User: How can an antibody cover exposed hydrophobic side chains while satisfying the charged and polar groups beside them? That is the problem at this largely helical site on a STAS/SEC14 domain-containing protein from Myxococcota.

Target: MPRSGVVEIDRPMPGVVTTRMTGHARAEHVEPIKRAVNQEIAAGRRPHVFHDWSDMTGYDSEARVAMADWYAKVRDHVASVNVLAKNRLVAMGVQVVALAVRADIHIFGDRAAFDAAYRRARSAAERQR

Starting Fv: VH: EVQLVESGGGLVQPGGSLRLSCAASGFTFSSSDMSWVRQAPGKGLEWVSVIAGLNVIFYADSVKGRFTISRHNSKNTLYLQMNSLRAEDTAVYYCARLAGGLDVWGQGTTVTVSS VL: DIVMTQSPSFLSASVGDRVTITCRASQGINSDLAWYQQKPGKAPKLLIYAASNLQSGVPSRFSGSGSGTEFTLTISSLQPEDFATYYCQQLYDVKSFTFGQGTKLEIK

Here is the predicted structure of the unmutated complex.
Amino acid sequence: MPRSGVVEIDRPMPGVVTTRMTGHARAEHVEPIKRAVNQEIAAGRRPHVFHDWSDMTGYDSEARVAMADWYAKVRDHVASVNVLAKNRLVAMGVQVVALAVRADIHIFGDRAAFDAAYRRARSAAERQR
Amino acid sequence: EVQLVESGGGLVQPGGSLRLSCAASGFTFSSSDMSWVRQAPGKGLEWVSVIAGLNVIFYADSVKGRFTISRHNSKNTLYLQMNSLRAEDTAVYYCARLAGGLDVWGQGTTVTVSS
Amino acid sequence: DIVMTQSPSFLSASVGDRVTITCRASQGINSDLAWYQQKPGKAPKLLIYAASNLQSGVPSRFSGSGSGTEFTLTISSLQPEDFATYYCQQLYDVKSFTFGQGTKLEIK
């Protein structure tokens, strides 16, 4: 089996969820992401979601299916979805999800642009306290 | 027992058409990204096309406008429609699953374009 | 298009040798590189993806390293079944997944 990756989740403030994934993503790595976003939604918020996946090197098709199935259910309850991806197959996989669920997912190849979007989202979330 | 089996190769004249099929088994085809790769006699590997999901599709410049990749998920089948064939399209054509790299390959089907 | 150049084109070695094959990209490709083994009359077999990730079922004597423009496939102790042609492939530009020209590894 390919070497399993690591996922890190943070909720740095109400209305913002960040994830960081390194290595090879599997279906099990999707569950903590779902949980963190669902908790923000259950609290009555529409979170901004930021995925720093710049160190993700691959993924199982089951992980992509799990993400798409879940996101199709919650897409109207999030304010934005933002992905930084350096591996071009990972970026293509994110595009497949976006098209399958007819969702507006912002895919970044450039960290400066991703970080600028993150700062704007934090400012927006602070104003909605 | 993950398996890919190509068919539809043969001898065709320049300007002709062929449709290749690739039958998939032993994995969830509908969730898998797929690719075609070819190898001319005595030569190296050349990527031809990829289909990711239903509608994320790319082609090598050498085949763009002449070849069409498609899939029928309920039949577990990948297709390559090849039109306006040229002598330089003569090759063994492989279908392959794309997962980090091309991790599963068929045995190939031979296309010969000759007058 | 991104040109992938392998070195050497031919390599002669004995069972038990440590073998190194290099692949150079004409521009940076991060770590979006795979290695394949192909025996005569057979389809290629994936060995390594994302430069250093060993594909499931591939013996641990195979390893990959590198990033950017320079990549290496290493076989730590050559076995009789390892005599084959090896290809690298960039997966950075999805519009032209270019292969290297191949390295034929022969028995000495």

Expert: All structures and binding outcomes here come from computational prediction, and none is an experimental measurement. HC and LC mark the antibody's heavy and light chains, each numbered sequentially. At the start, HC L98, LC L91 and LC F97 surround target L89, while HC V56 lies against target M92 and V96. HC D33 forms a salt bridge with target R64, and LC D32 hydrogen-bonds to target N87 and the R88 backbone.

User: What does LC Y49H do? This framework tyrosine rests against target P2 and hydrogen-bonds to target H24.

Expert: It is predicted to be damaging, so the starting design remains the baseline. Histidine only grazes target P2, H24 and T57, and the HC S31 backbone loses its hydrogen bond to target R64. The shorter side chain probably cannot reach where the tyrosine hydroxyl does.

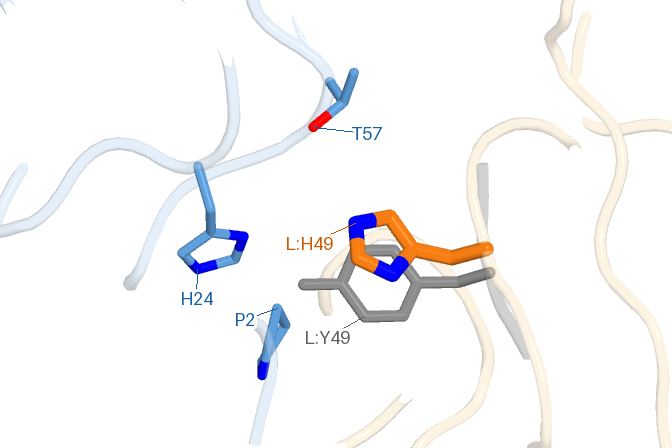
LC Y49H near target P2, H24 and T57, with the old side chain gray, the new one orange and target residues blue. In every panel, a dashed line is a polar contact in that particular model; the text follows the consensus of the predictions, so the two can differ.

User: And LC L91F, where the CDR-L3 leucine contacts target L89?

Expert: This replacement is predicted to be advantageous and enters the baseline. Phenylalanine meets the same target leucine, and its broader ring may fit that side chain more snugly.

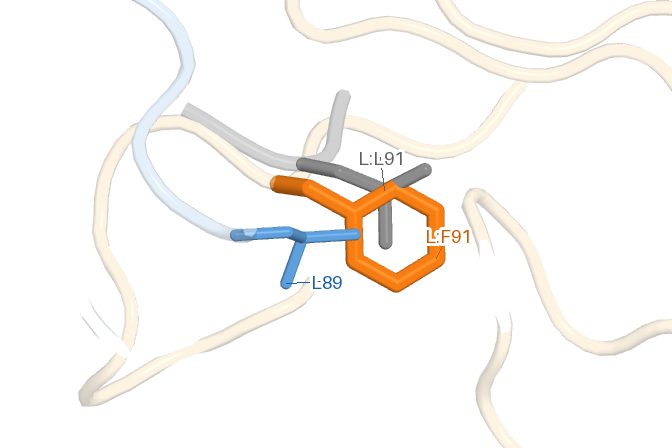
LC L91F beside target L89.

User: What about LC V94T + LC F97W in the same loop? The valine touches target R88 and M92, and the phenylalanine touches target L89.

Expert: The pair is predicted to be advantageous, and both carry forward. Threonine makes no lasting contact, but tryptophan spans target L89 and M92. LC D32 gains packing against target N87, while the HC S31 backbone bond to target R64 disappears. The larger indole plausibly helps by bridging two hydrophobic residues, though neither replacement can be credited alone.

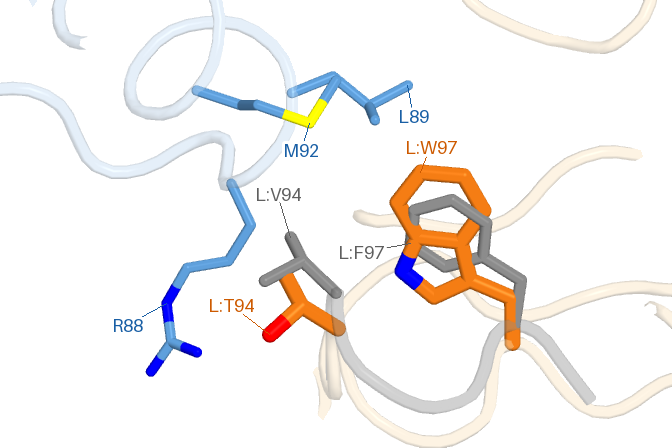
LC V94T + LC F97W with target R88, L89 and M92.

User: How does HC N55S + HC A99H fare? The asparagine brushes target L99, and the alanine has no consistent partner.

Expert: The variant is predicted to be severely damaging and is set aside. It cannot be placed reliably on the target, so there are no trustworthy contacts to explain why.

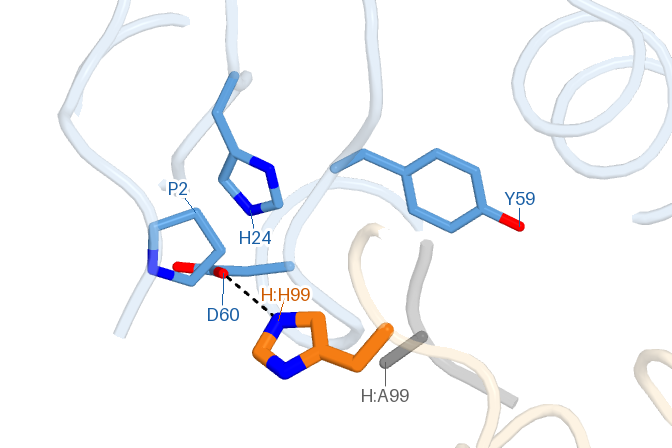
HC A99H with target P2, H24, Y59 and D60.

User: Take HC S32A + LC S96A. The first serine skims target S61, and the second makes no regular contact.

Expert: Together they are predicted to be tolerated, with no real change, and the baseline stands. Neither alanine engages the target, which suggests that these hydroxyls contribute little.

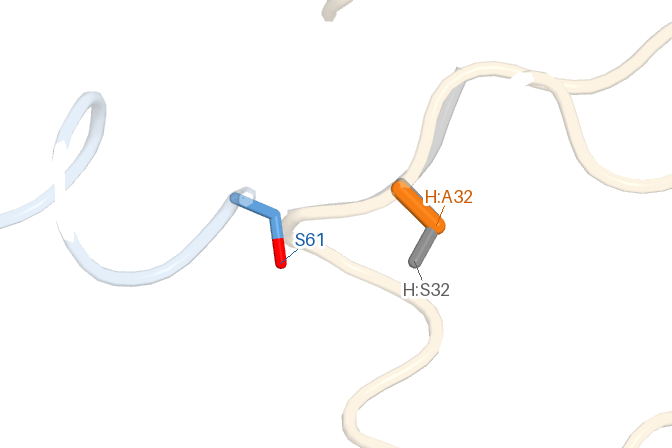
HC S32A near target S61.

User: What happens with HC F58H + HC A99H? The phenylalanine lightly touches target M92, while the alanine is unengaged.

Expert: This is predicted to be tolerated but neutral, so it is not kept. HC H58 has no stable contact, HC H99 hydrogen-bonds to target D60 and the Y59 backbone, and HC V56 picks up target Q95. The added contacts bring no evident net benefit.

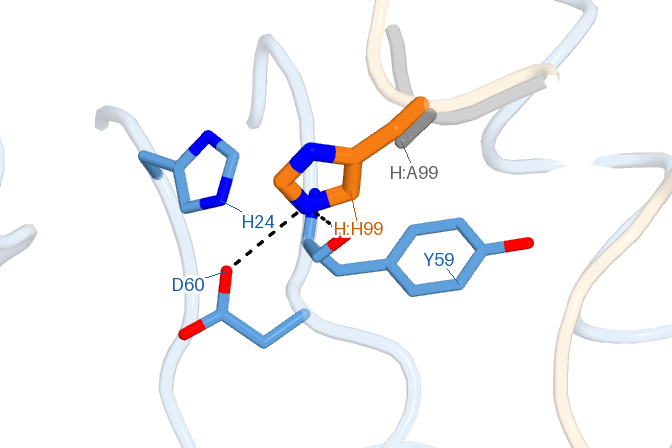
HC A99H among target H24, Y59 and D60.

User: And LC D32Y + LC N53H? The aspartate both packs against and hydrogen-bonds to target N87 and R88, and the asparagine hydrogen-bonds to target T57.

Expert: Predicted to be highly damaging, this variant leaves the baseline in place. No dependable bound arrangement emerges. Putting rings in place of two compact hydrogen-bonding groups may disrupt the polar fit, but their effects cannot be separated.

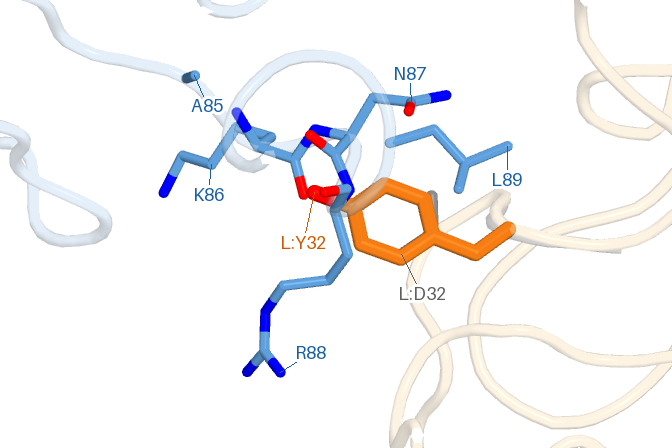
LC D32Y, overlaid on the baseline pose, near target K86, N87 and R88.

User: What does HC A99H do alone, starting from that unengaged CDR-H3 alanine?

Expert: It is predicted to be tolerated, about level with the baseline, which keeps alanine. Histidine bonds to the target Y59 backbone and to D60, which it also packs against. Perhaps the cost of stripping water from these groups offsets the new bonds. The earlier loss with HC N55S + HC A99H therefore seems to arise from the serine or from the combination.

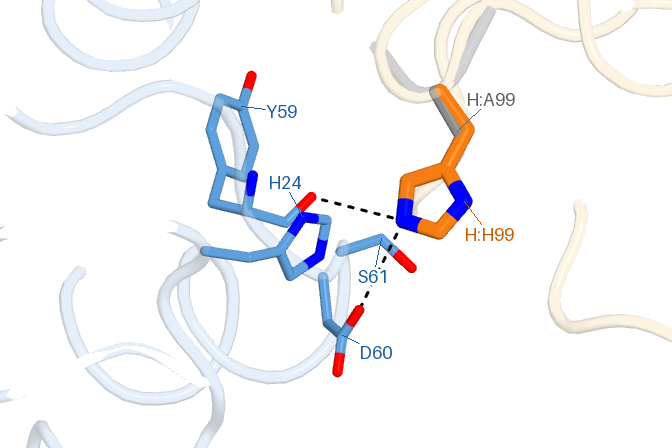
HC A99H with target H24, Y59, D60 and S61.

User: How about HC V56I, where the CDR-H2 valine lies on target M92 and V96?

Expert: Isoleucine is predicted to be tolerated without a clear gain, so valine stays. It keeps both contacts and adds target Q95 and L99. There appears to be room for another carbon, but touching more residues need not improve a design.

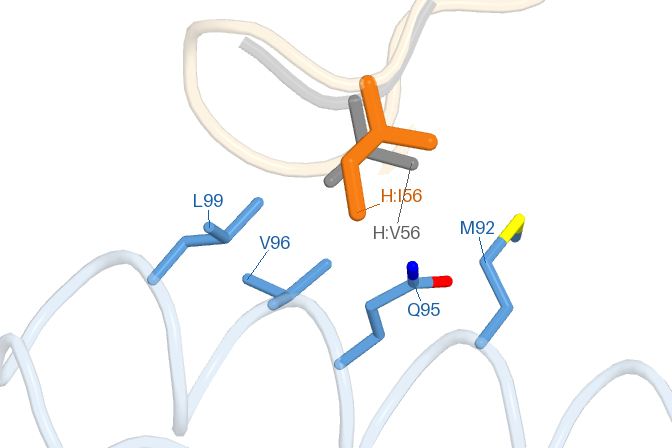
HC V56I against target M92, Q95, V96 and L99.

User: Consider LC D32Y + LC A50L. The aspartate holds target N87 and R88, and the alanine sits against target T57.

Expert: The combination is predicted to be severely damaging and is dropped. Its position on the target is uncertain. Both variants containing LC D32Y fare very badly, which casts suspicion on losing the aspartate, although crowding by leucine could also matter here.

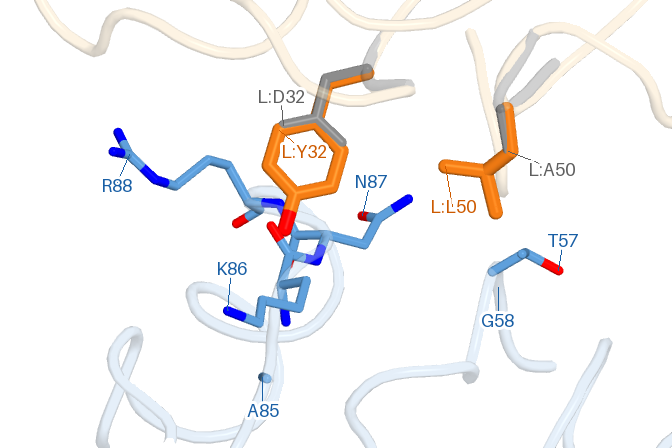
LC D32Y + LC A50L, overlaid on the baseline pose, near target T57, N87 and R88.

User: What of HC G53D + HC V56T? The glycine grazes target R64 and V96, and the valine covers target M92 and V96.

Expert: These are predicted to be strongly damaging together, and the baseline holds. Aspartate merely brushes target V96 and L99. Threonine retains target V96 but loses M92, as does HC A52. A likely reason is that charged and polar groups suit this hydrophobic helix face poorly, though the blame cannot be divided.

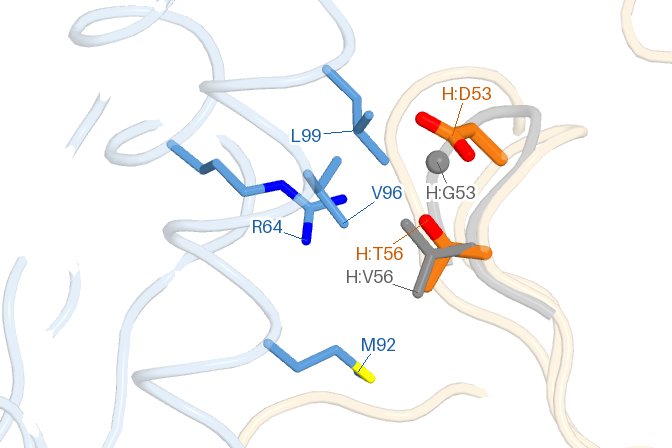
HC G53D + HC V56T with target R64, M92, V96 and L99.

User: And HC S31N + HC F58W? The serine has glancing contact with target S61, R64 and V65, as the phenylalanine does with target M92.

Expert: This variant is predicted to be very damaging and is not adopted. The HC N31 backbone bonds to target R64, tryptophan lies against target M92, and HC L54 reaches target A100. However, HC V56 loses target M92 and V96, and LC D32 loses its packing against target N87. The bulky indole may be displacing a better arrangement, but its role is not isolated.

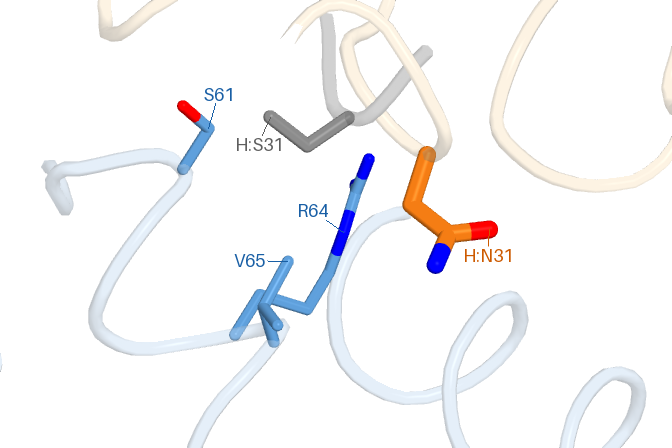
HC S31N near target S61, R64 and V65.

User: What follows from LC L54S + LC F91L? The leucine has no persistent contact, and the phenylalanine meets target L89.

Expert: The pair is predicted to be damaging, so neither is kept. Serine skims target M1 and P2. The restored leucine still touches target L89, but LC W97 loses target M92. This agrees with the earlier preference for phenylalanine, though the serine may contribute.

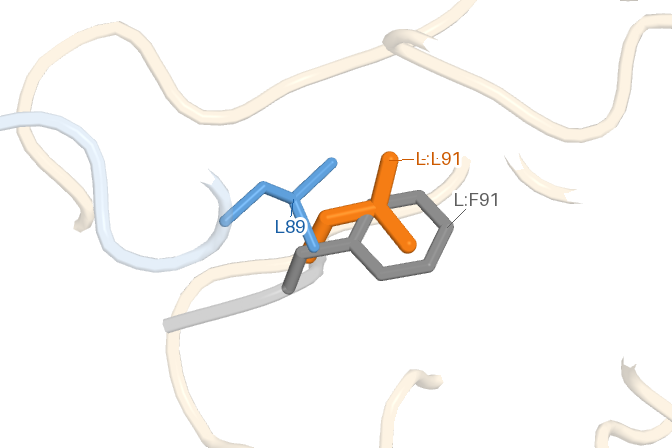
LC F91L beside target L89.

User: How does LC S56A do? This serine contacts target M1 and P2 in the starting design but has no firm partner in the baseline.

Expert: It is predicted to be tolerated, with essentially no effect, and serine stays. Alanine is equally unengaged, so the hydroxyl seems dispensable.

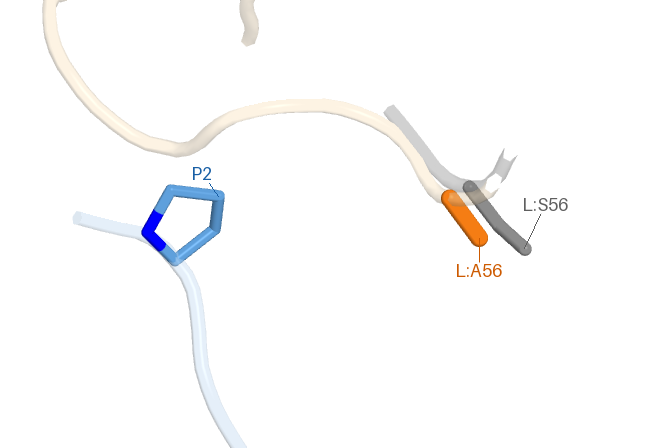
LC S56A near target P2.

User: And HC F58H by itself, replacing the ring that brushes target M92?

Expert: Histidine is predicted to be tolerated, a neutral result that leaves the baseline unchanged. It makes no sustained contact, while HC V56 gains target Q95. The phenylalanine's light touch probably matters little.

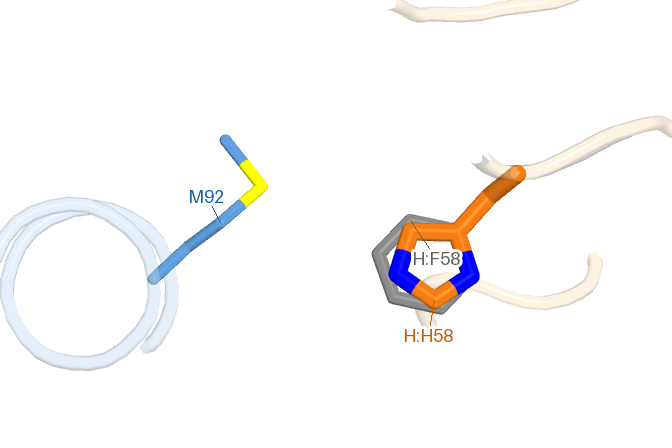
HC F58H near target M92.

User: Which design comes out best overall?

Expert: The design carrying LC L91F + LC V94T + LC F97W is predicted to be far better than the start, and its interface is modelled with confidence.

Final Fv: VH: EVQLVESGGGLVQPGGSLRLSCAASGFTFSSSDMSWVRQAPGKGLEWVSVIAGLNVIFYADSVKGRFTISRHNSKNTLYLQMNSLRAEDTAVYYCARLAGGLDVWGQGTTVTVSS VL: DIVMTQSPSFLSASVGDRVTITCRASQGINSDLAWYQQKPGKAPKLLIYAASNLQSGVPSRFSGSGSGTEFTLTISSLQPEDFATYYCQQFYDTKSWTFGQGTKLEIK

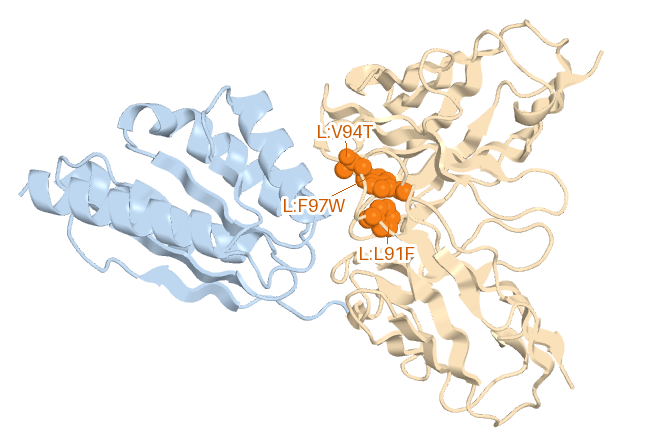
The whole final complex, with the target pale blue, the binder pale orange and side chains that differ from the start as orange spheres.

User: So what does this target want from a binder?

Expert: The predictions favor hydrophobic cover over target L89, M92 and V96. Aromatic LC F91 and LC W97 join HC L98 around target L89, and the tryptophan extends to target M92. Small HC A52 and a branched nonpolar side chain at HC 56, valine or isoleucine, complete that cover.

Around it, they favor keeping the polar partners: HC D33 for target R64, LC D32 and LC Y92 for the target N87 and R88 stretch, LC Y49 for target H24, and LC N53, beside small LC A50, for target T57. Extra hydrogen bonds from HC 99 offer no clear gain.

They argue against histidine at LC 49. On the weaker evidence of paired replacements, they also discourage bulk at LC 32, LC 50, LC 53 or HC 58, polar groups at HC 53 and HC 56, and serine at HC 55.